# A nanobody against a clostridial DUF5615 protein

An arginine reached out from a helix at one edge of the binding site on the target, a DUF5615 domain-containing protein from Clostridia. Beside it lay a strand, a methionine-bearing loop and a second helix offering leucines and a lysine. All structures here were computed, as was every verdict on whether binding rose, fell or held; nothing was measured.

Target sequence: MNFVADESVDRDIVIAIRSSGHMVTYVAEMEPGITDEVVLNLANKLQAVLITSDKDFGEIVFRQGRVAAGVVLVRLMALSQETKARLVAGELNKHLDELRGAFSVITRNRLRIRKMR

Starting nanobody: EVQLVESGGGQVETGGSLRLSCQASGSISGILLFAWFRQRPGKEREFVATIIIKGDYATYGSSVKGRFTISRDNAKSTVYLQMNSLKPEDTAVYYCYAQRGISSSWGQGTQVTVSS

Computed backbone of the complex, before any changes:
Amino acid sequence: MNFVADESVDRDIVIAIRSSGHMVTYVAEMEPGITDEVVLNLANKLQAVLITSDKDFGEIVFRQGRVAAGVVLVRLMALSQETKARLVAGELNKHLDELRGAFSVITRNRLRIRKMR
Amino acid sequence: EVQLVESGGGQVETGGSLRLSCQASGSISGILLFAWFRQRPGKEREFVATIIIKGDYATYGSSVKGRFTISRDNAKSTVYLQMNSLKPEDTAVYYCYAQRGISSSWGQGTQVTVSS
């Protein structure tokens, strides 16, 4: 599956998703200060699911339908980078067929999914 | 404004190879990535490959991964798509794409036809 990750997503999470066989366009690898509008344009052009750790951005993007392929919000706190990476990659792979067109929230204990209408 | 001109399309047998080129000119400072898209007969334009300028990270569509390779030559402002093990379903118009800030630029396209 193809993803776009904004600069709020930890690099180790991006690496783990890539290692599990997915493609991630990671904004932090491009240049600093890339605007939200550029991120949204990239996600739609690449037909990619947006990954973000920014709750407000993720919710606004989903509410406004700005990314057709869907949004994944990562809400992981107080975990090692290795543990965060393993949890995210694991949850994405487990629910891969449910991510498109949905708002998915990954927390420590579960993935919550809300469909875009 | 960024101008993109594709070349290298043509007709090739199943299993063959082609290399597409895309020459970028104009306001090329600030380009974030280049990409190749294609439009197969009766289908919408679809993602084929991207390359991020900083660090040359490449991504591919699932139907072309392992067969196609995107690359670039910064000195020539040129992006390439090496297409190997071509199949009839790869028949399409291939478009070069560049993202510069919020602006999107497209080439005119080059036809690739893969015969059985």
């Amino acid at each position: 599956m193809n993803f776009v990750a904004d600069e709020s997503v930890d690099r180790d999470i991006v690496i783990a998703i890539r290692s599990s066989g997915h493609m991630v366009t990671y904004v932090a690898e491009m240049e600093p200060g890339i605007t939200d509008e550029v991120v949204l344009n990239l996600a739609n052009k690449l037909q990619a699911v947006l990954i973000t750790s920014d709750k407000d951005f993720g919710e606004i993007v989903f509410r406004q339908g700005r990314v057709a392929a869907g949004v994944v919000l990562v809400r992981l706190m107080a975990l090692s980078q290795e543990t965060k990476a393993r949890l995210v990659a694991g949850e994405l792979n487990k629910h891969l067929d449910e991510l498109r067109g949905a708002f998915s929230v990954i927390t420590r204990n579960r993935l919550r999914i809300r469909k875009m209408r | 404004e960024v101008q993109l001109v594709e070349s290298g399309g043509g007709q090739v047998e199943t299993g063959g190879s082609l290399r597409l080129s895309c020459q970028a000119s104009g306001s090329i400072s600030g380009i974030l990535l280049f990409a190749w898209f294609r439009q197969r007969p009766g289908k919408e334009r679809e993602f084929v490959a991207t390359i991020i300028i900083k660090g040359d990270y490449a991504t591919y569509g699932s139907s072309v991964k392992g067969r196609f390779t995107i690359s670039r030559d910064n000195a020539k402002s040129t992006v390439y798509l090496q297409m190997n093990s071509l199949k009839p379903e790869d028949t399409a118009v291939y478009y070069c794409y560049a993202q510069r800030g919020i602006s999107s630029s497209w080439g005119q396209g080059t036809q690739v036809t893969v015969s059985s």

Numbering runs sequentially along each chain, without an antibody scheme. Each candidate was made by mutating the best nanobody so far, the incumbent, and was compared with it.

## CDR3 and CDR2 at opposite edges

The first candidate changed phenylalanine 34, which had no stable target contact, to tyrosine, and isoleucine 102, which lay against the target's Glu37 and Val38, to aspartate. The modelled interaction was about the same, and the incumbent stayed. Asp102 still met Val38 and hydrogen-bonded to the target's Thr35, so this position apparently accepted a polar group.

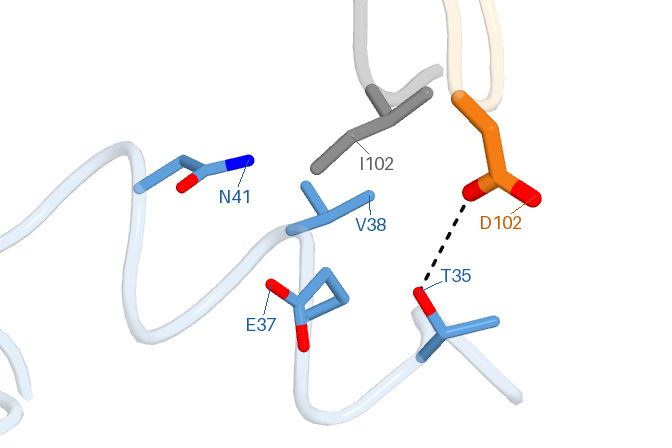
Isoleucine 102 to aspartate near target Thr35, Glu37 and Val38, with the old side chain gray, the new orange and target residues blue. Here and below, any dashes link polar atoms that lie close in one sampled model; the description keeps to bonds found in a majority of the models.

Next came isoleucine 52 to lysine and tyrosine 57 to glycine. Ile52 had rested on the target's Thr25 and Met30, while Tyr57 had packed against Arg18 and Val24, hydrogen-bonding to the arginine and to the valine's backbone. The modelled interaction became far weaker, with no reliable pose. Losing the ring or placing a charge against methionine could each have been responsible.

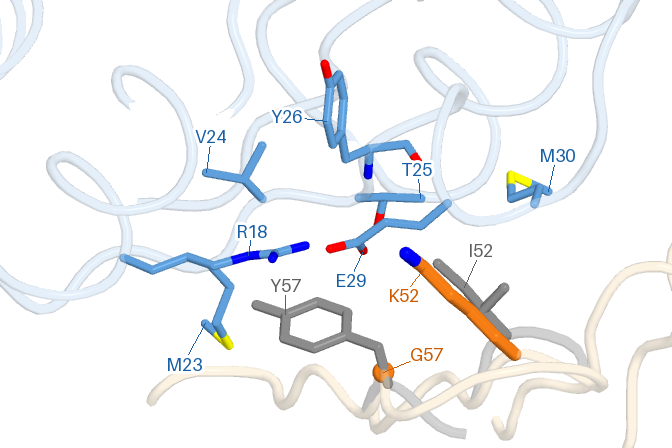
Isoleucine 52 to lysine and tyrosine 57 to glycine, overlaid on the earlier pose near target Arg18, Val24 and Met30.

Threonine 59 to isoleucine, at a contact with the target's Met23, was paired with isoleucine 102 to lysine, beside Glu37 and Val38. Predicted binding fell sharply, and no trustworthy pose emerged. Crowding at Met23 was possible, but the lysine's effect could not be separated.

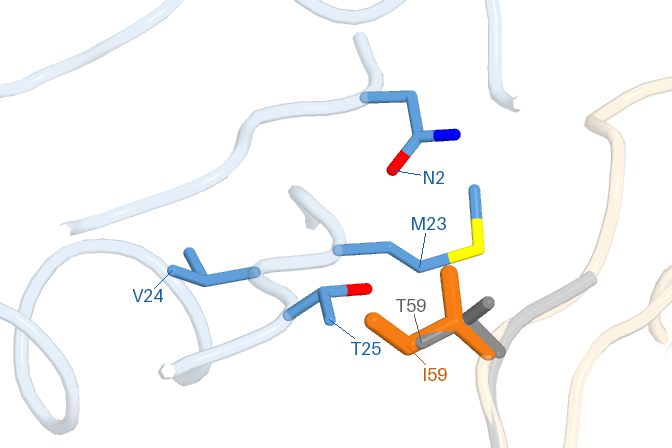
Threonine 59 to isoleucine, overlaid on the earlier pose near target Met23.

## The loop around the target's Glu31

Isoleucine 31, without a lasting contact, went to valine, and glycine 101, which grazed the target's Val38, to arginine. The modelled interaction grew stronger, making this the incumbent. Arg101 formed a salt bridge with the target's Glu31 and a hydrogen bond to the Gly33 backbone. Val31 gained no contact, so the arginine's reach to the acidic loop was the likelier cause.

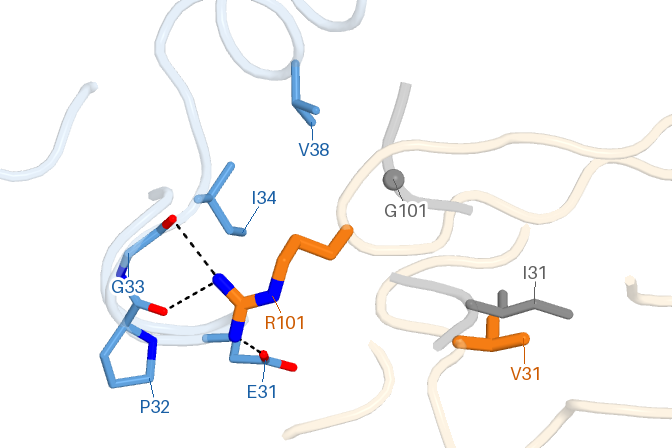
Glycine 101 to arginine and isoleucine 31 to valine, with target Glu31 and Gly33.

The following candidate combined leucine 32 to isoleucine, glycine 55 to isoleucine, isoleucine 102 to aspartate and serine 104 to aspartate. Leu32 had touched the target's Met30, Glu31 and Ile34, Ile102 now only brushed Val38, and the others had no steady partner. Again the modelled interaction strengthened, and all four were carried forward. Ile55 packed on the target's Glu29 and Asp104 made a salt bridge with Lys45, plausibly outweighing Ile32's loss of Met30. Asp102 had no regular contact.

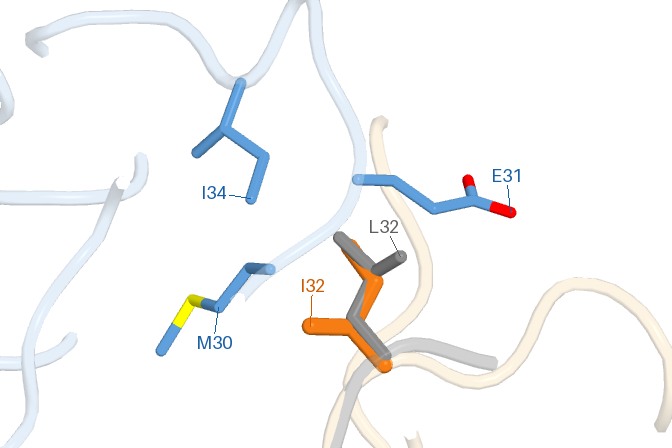
Leucine 32 to isoleucine beside target Met30, Glu31 and Ile34.

## CDR2 and the strand, CDR1 and the helix

Leucine 33 to methionine altered a contact with the target's Leu42, while tyrosine 57 to glutamate replaced the ring at Arg18 and Val24. The result was a far weaker modelled interaction and no dependable pose. Glutamate can pair with arginine, but perhaps could not supply the ring's packing and reach.

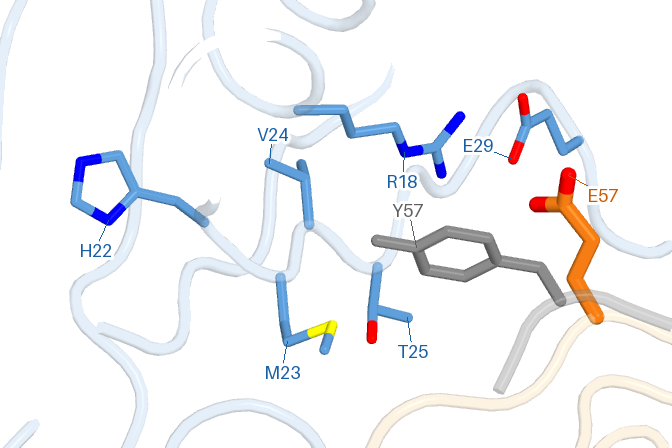
Tyrosine 57 to glutamate near target Arg18 and Val24.

Glycine 30, just touching the target's Glu31, became lysine, and isoleucine 52, on Thr25 and Met30, became asparagine. Predicted binding held level, leaving the incumbent in place. Lys30 found no steady partner, while Asn52 hydrogen-bonded to the target's Glu29 backbone, possibly compensating for the lost packing.

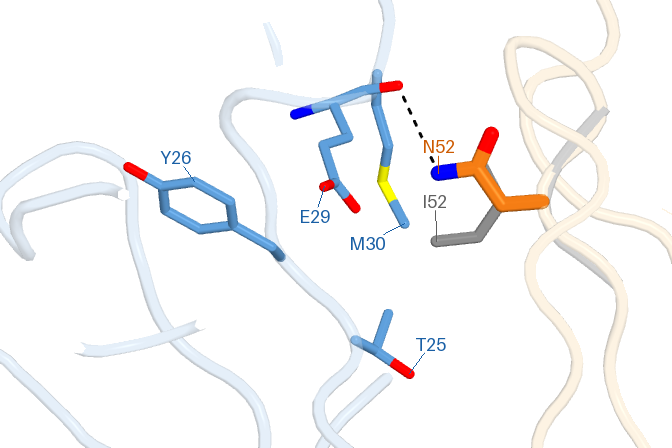
Isoleucine 52 to asparagine near target Thr25, Glu29 and Met30.

Another candidate carried leucine 33 to phenylalanine, threonine 50 to isoleucine, isoleucine 55 to valine and tyrosine 57 to leucine. The old residues had met the target's Leu42, Leu46, Glu29 and the Arg18–Val24 pair, respectively. The modelled interaction weakened greatly. Phe33 and Val55 kept their partners, but Ile50 left Leu46, Leu57 lacked the tyrosine's hydrogen bonds, and Asp104 lost its salt bridge. These losses seemingly outweighed new hydrogen bonds from CDR3.

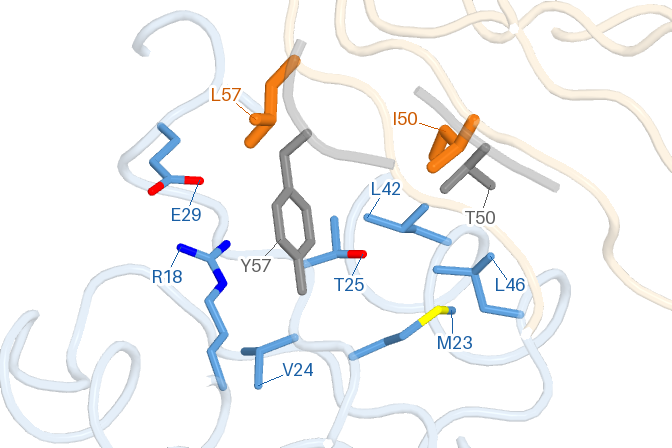
Tyrosine 57 to leucine and threonine 50 to isoleucine, with target Arg18, Val24, Leu42 and Leu46.

## The Val38–Leu42 face and its surroundings

Isoleucine 53, which had no settled contact, was changed to proline, together with glutamine 99, on the target's Val38, to leucine. A stronger modelled interaction made this the new incumbent. Leu99 covered both Val38 and Leu42, a natural match for that hydrophobic helix face. Pro53 gained no contact, though it may have helped by stiffening CDR2.

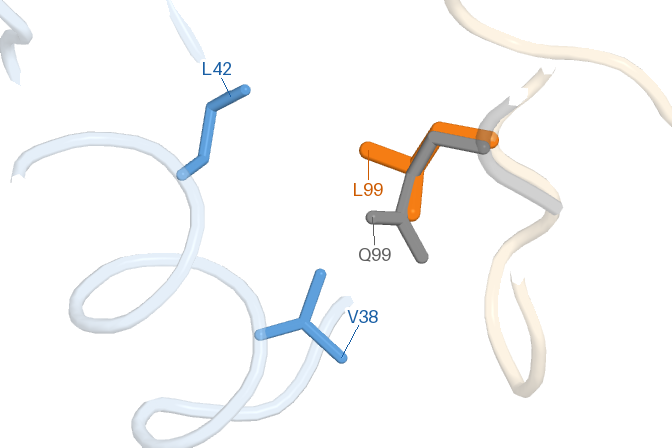
Glutamine 99 to leucine against target Val38 and Leu42.

Phenylalanine 34 to tyrosine returned, now with alanine 58 to lysine; neither old residue had engaged the target steadily. The modelled interaction was essentially unchanged, and neither mutation was kept. The new side chains also lacked partners, which probably explained the indifference.

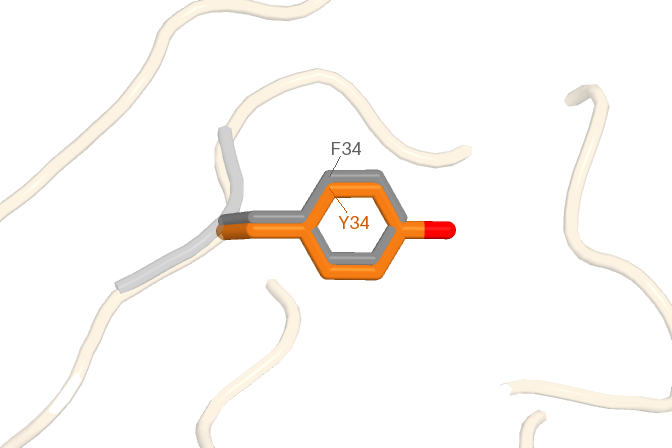
Phenylalanine 34 to tyrosine, with no target residue close enough to draw.

Isoleucine 32 to alanine shortened a residue then touching the target's Met30, Glu31 and Ile34, and tyrosine 57 to leucine altered the Arg18–Val24 contact. The modelled interaction got weaker. Ala32 retained only Met30, and Leu57 merely skimmed the target, so either loss could have contributed.

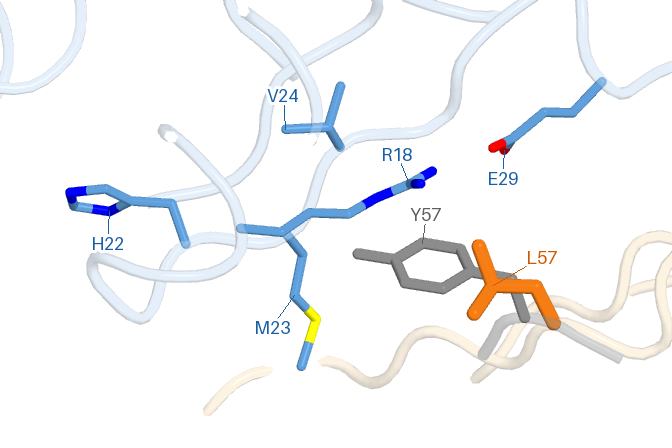
Tyrosine 57 to leucine near target Arg18, Val24 and Glu29.

Leucine 33 to phenylalanine was then joined by threonine 50 to alanine, isoleucine 52 to leucine and aspartate 104 to serine. On the target, Leu33 had spanned Met30 and Leu42, Thr50 had met Leu46, Ile52 had met Met30, and Asp104 had paired with Lys45. Predicted binding dropped steeply. Leu52 kept Met30, but Phe33 traded it for Lys45, Ala50 scarcely reached Leu46, and the Lys45 salt bridge vanished. Even the unmutated Tyr57 lost its hydrogen bond to Arg18, suggesting that the nanobody had shifted.

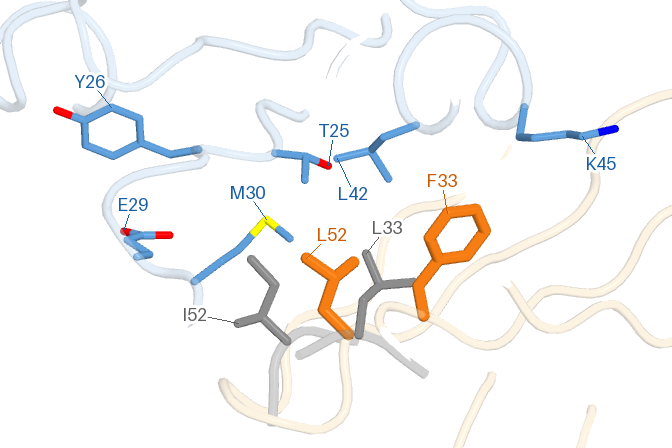
Leucine 33 to phenylalanine and isoleucine 52 to leucine, with target Met30, Leu42 and Lys45.

## Across the site, from Arg18 to Leu42

One candidate took leucine 33 and isoleucine 52 to proline, tyrosine 57 to phenylalanine and leucine 99 to asparagine. These residues had covered the target's Met30, Leu42, Arg18, Val24 and Val38. The modelled interaction was far weaker, and no credible pose remained. Prolines could have distorted the loops, so the missing tyrosine hydroxyl could not be singled out.

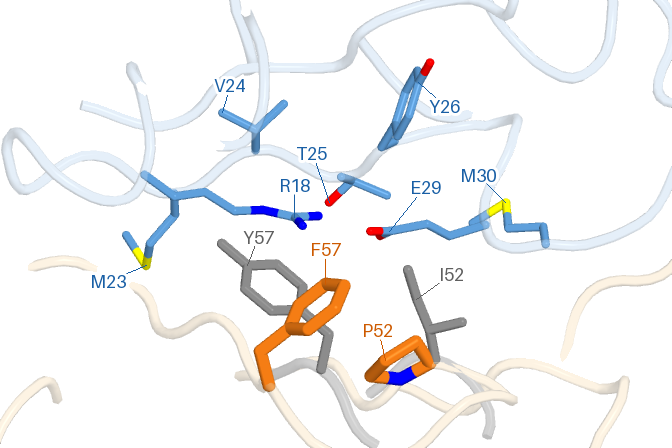
Tyrosine 57 to phenylalanine and isoleucine 52 to proline, overlaid on the earlier pose near target Arg18, Val24 and Met30.

Isoleucine 52 to glutamine, at the target's Met30, came with tyrosine 57 to valine, at Arg18 and Val24. This weakened the modelled interaction. Gln52 still packed on Met30, whereas Val57 hardly reached its neighbours and made no hydrogen bonds, making it the likelier cause.

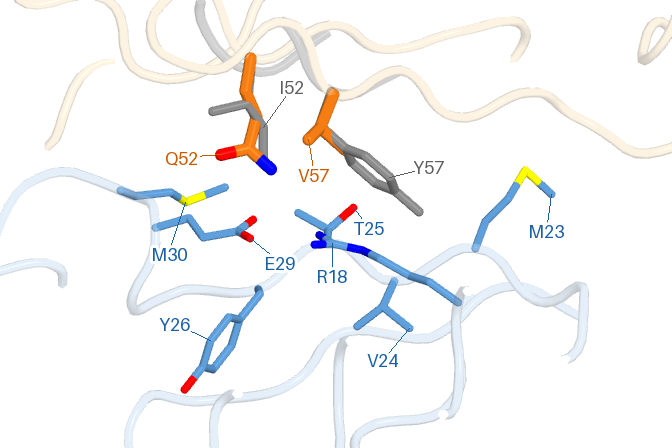
Tyrosine 57 to valine and isoleucine 52 to glutamine, near target Arg18, Val24 and Met30.

Glycine 30, at the fringe of the target's Glu31, was mutated to glutamate, and leucine 99, on Val38 and Leu42, to phenylalanine. A much weaker modelled interaction followed. Phe99 kept only Val38, and the nanobody's Leu33 also lost Leu42, hinting that the ring fitted poorly. Glu30 had no stable contact, though repulsion from Glu31 was possible.

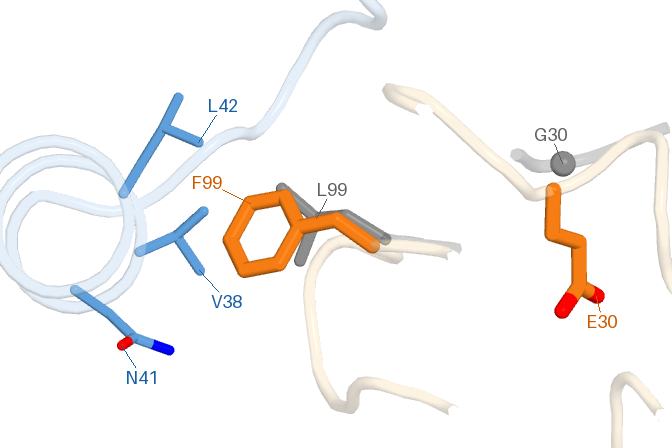
Leucine 99 to phenylalanine and glycine 30 to glutamate, with target Val38 and Leu42.

Valine 31 to isoleucine and isoleucine 32 to leucine restored starting residues, alongside isoleucine 55 to threonine and arginine 100 to lysine. Ile32 had touched the target's Met30, Glu31 and Ile34, Ile55 had touched Glu29, and the others had no steady partner. The modelled interaction stayed about even, and the incumbent stood. Leu32 and Thr55 preserved those contacts, suggesting that the earlier gains owed little to positions 31 and 32.

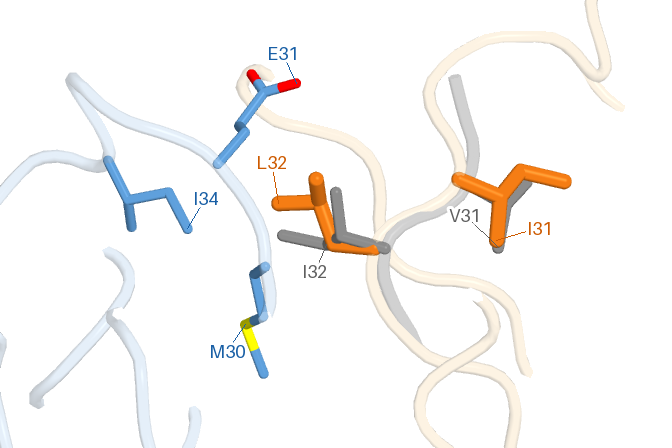
Isoleucine 32 to leucine and valine 31 to isoleucine, near target Met30, Glu31 and Ile34.

Leucine 33 to tyrosine, isoleucine 52 to histidine, tyrosine 57 to glutamine and arginine 101 to leucine were made together. The first three positions had met the target's Met30, Leu42, Arg18 and Val24, while Arg101 by then packed on Gly33. Predicted binding was far weaker, without a convincing pose. Too much had changed to isolate a cause.

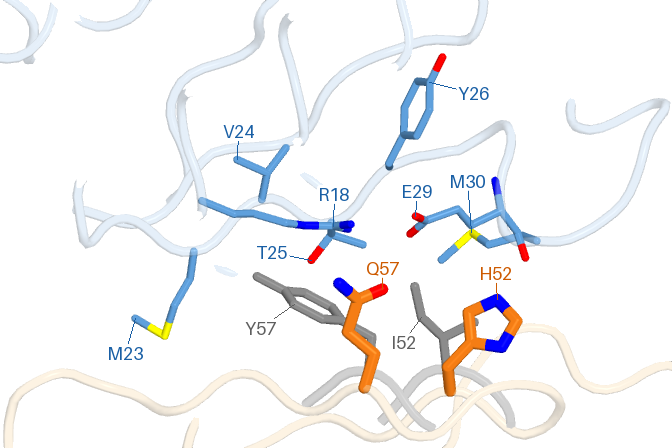
Tyrosine 57 to glutamine and isoleucine 52 to histidine, overlaid on the earlier pose near target Arg18, Val24 and Met30.

Tyrosine 57 to methionine, at the target's Arg18 and Val24, was paired with threonine 59 to alanine, at Met23. The modelled interaction declined markedly. Both new residues touched Met23, and Met57 packed on Arg18, but the hydrogen bonds were gone and the nanobody's Leu99 lost Val38. Packing alone apparently did not hold this edge.

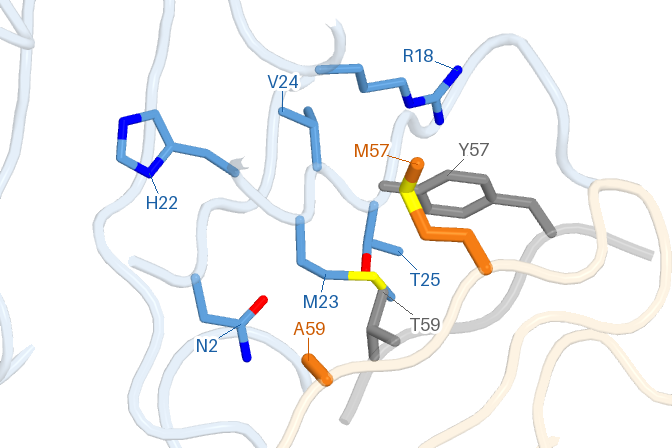
Tyrosine 57 to methionine and threonine 59 to alanine, near target Arg18, Met23 and Val24.

## The whole interface

The best design was the incumbent established by isoleucine 53 to proline and glutamine 99 to leucine. It also carried Val31, Ile32, Ile55, Arg101, Asp102 and Asp104. Its modelled interaction was far stronger than the starting nanobody's, with a confidently predicted interface.

Final nanobody: EVQLVESGGGQVETGGSLRLSCQASGSISGVILFAWFRQRPGKEREFVATIIPKIDYATYGSSVKGRFTISRDNAKSTVYLQMNSLKPEDTAVYYCYALRRDSDSWGQGTQVTVSS

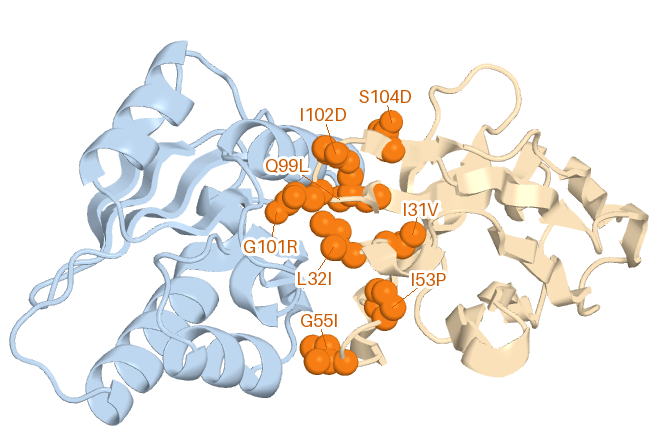
The final complex, with the target pale blue, the nanobody pale orange and side chains differing from the start as orange spheres.

The predictions favored tyrosine at nanobody position 57, packing and hydrogen-bonding at the target's Arg18 and Val24. Every candidate replacing it fared worse, although each carried other mutations. They also favored leucines at 33 and 99 over the target's Leu42, aliphatic bulk at 32 against the Met30 loop, and threonines at 50 and 59 against Leu46 and Met23. The nanobody's Phe37 and Tyr97 lay against the target's Lys45, and Phe47 against Leu46.

Around the rim, the favored design placed aspartate at 104 opposite the target's Lys45, a branched side chain at 55 against Glu29, and arginine at 101 by Gly33, although its Glu31 salt bridge did not persist. Position 52 tolerated asparagine, and 34, 58 and 100 accepted the changes tried. With the same caution about combined mutations, the predictions argued against aromatic rings at 33 or 99, resizing the threonines, and giving up Tyr57.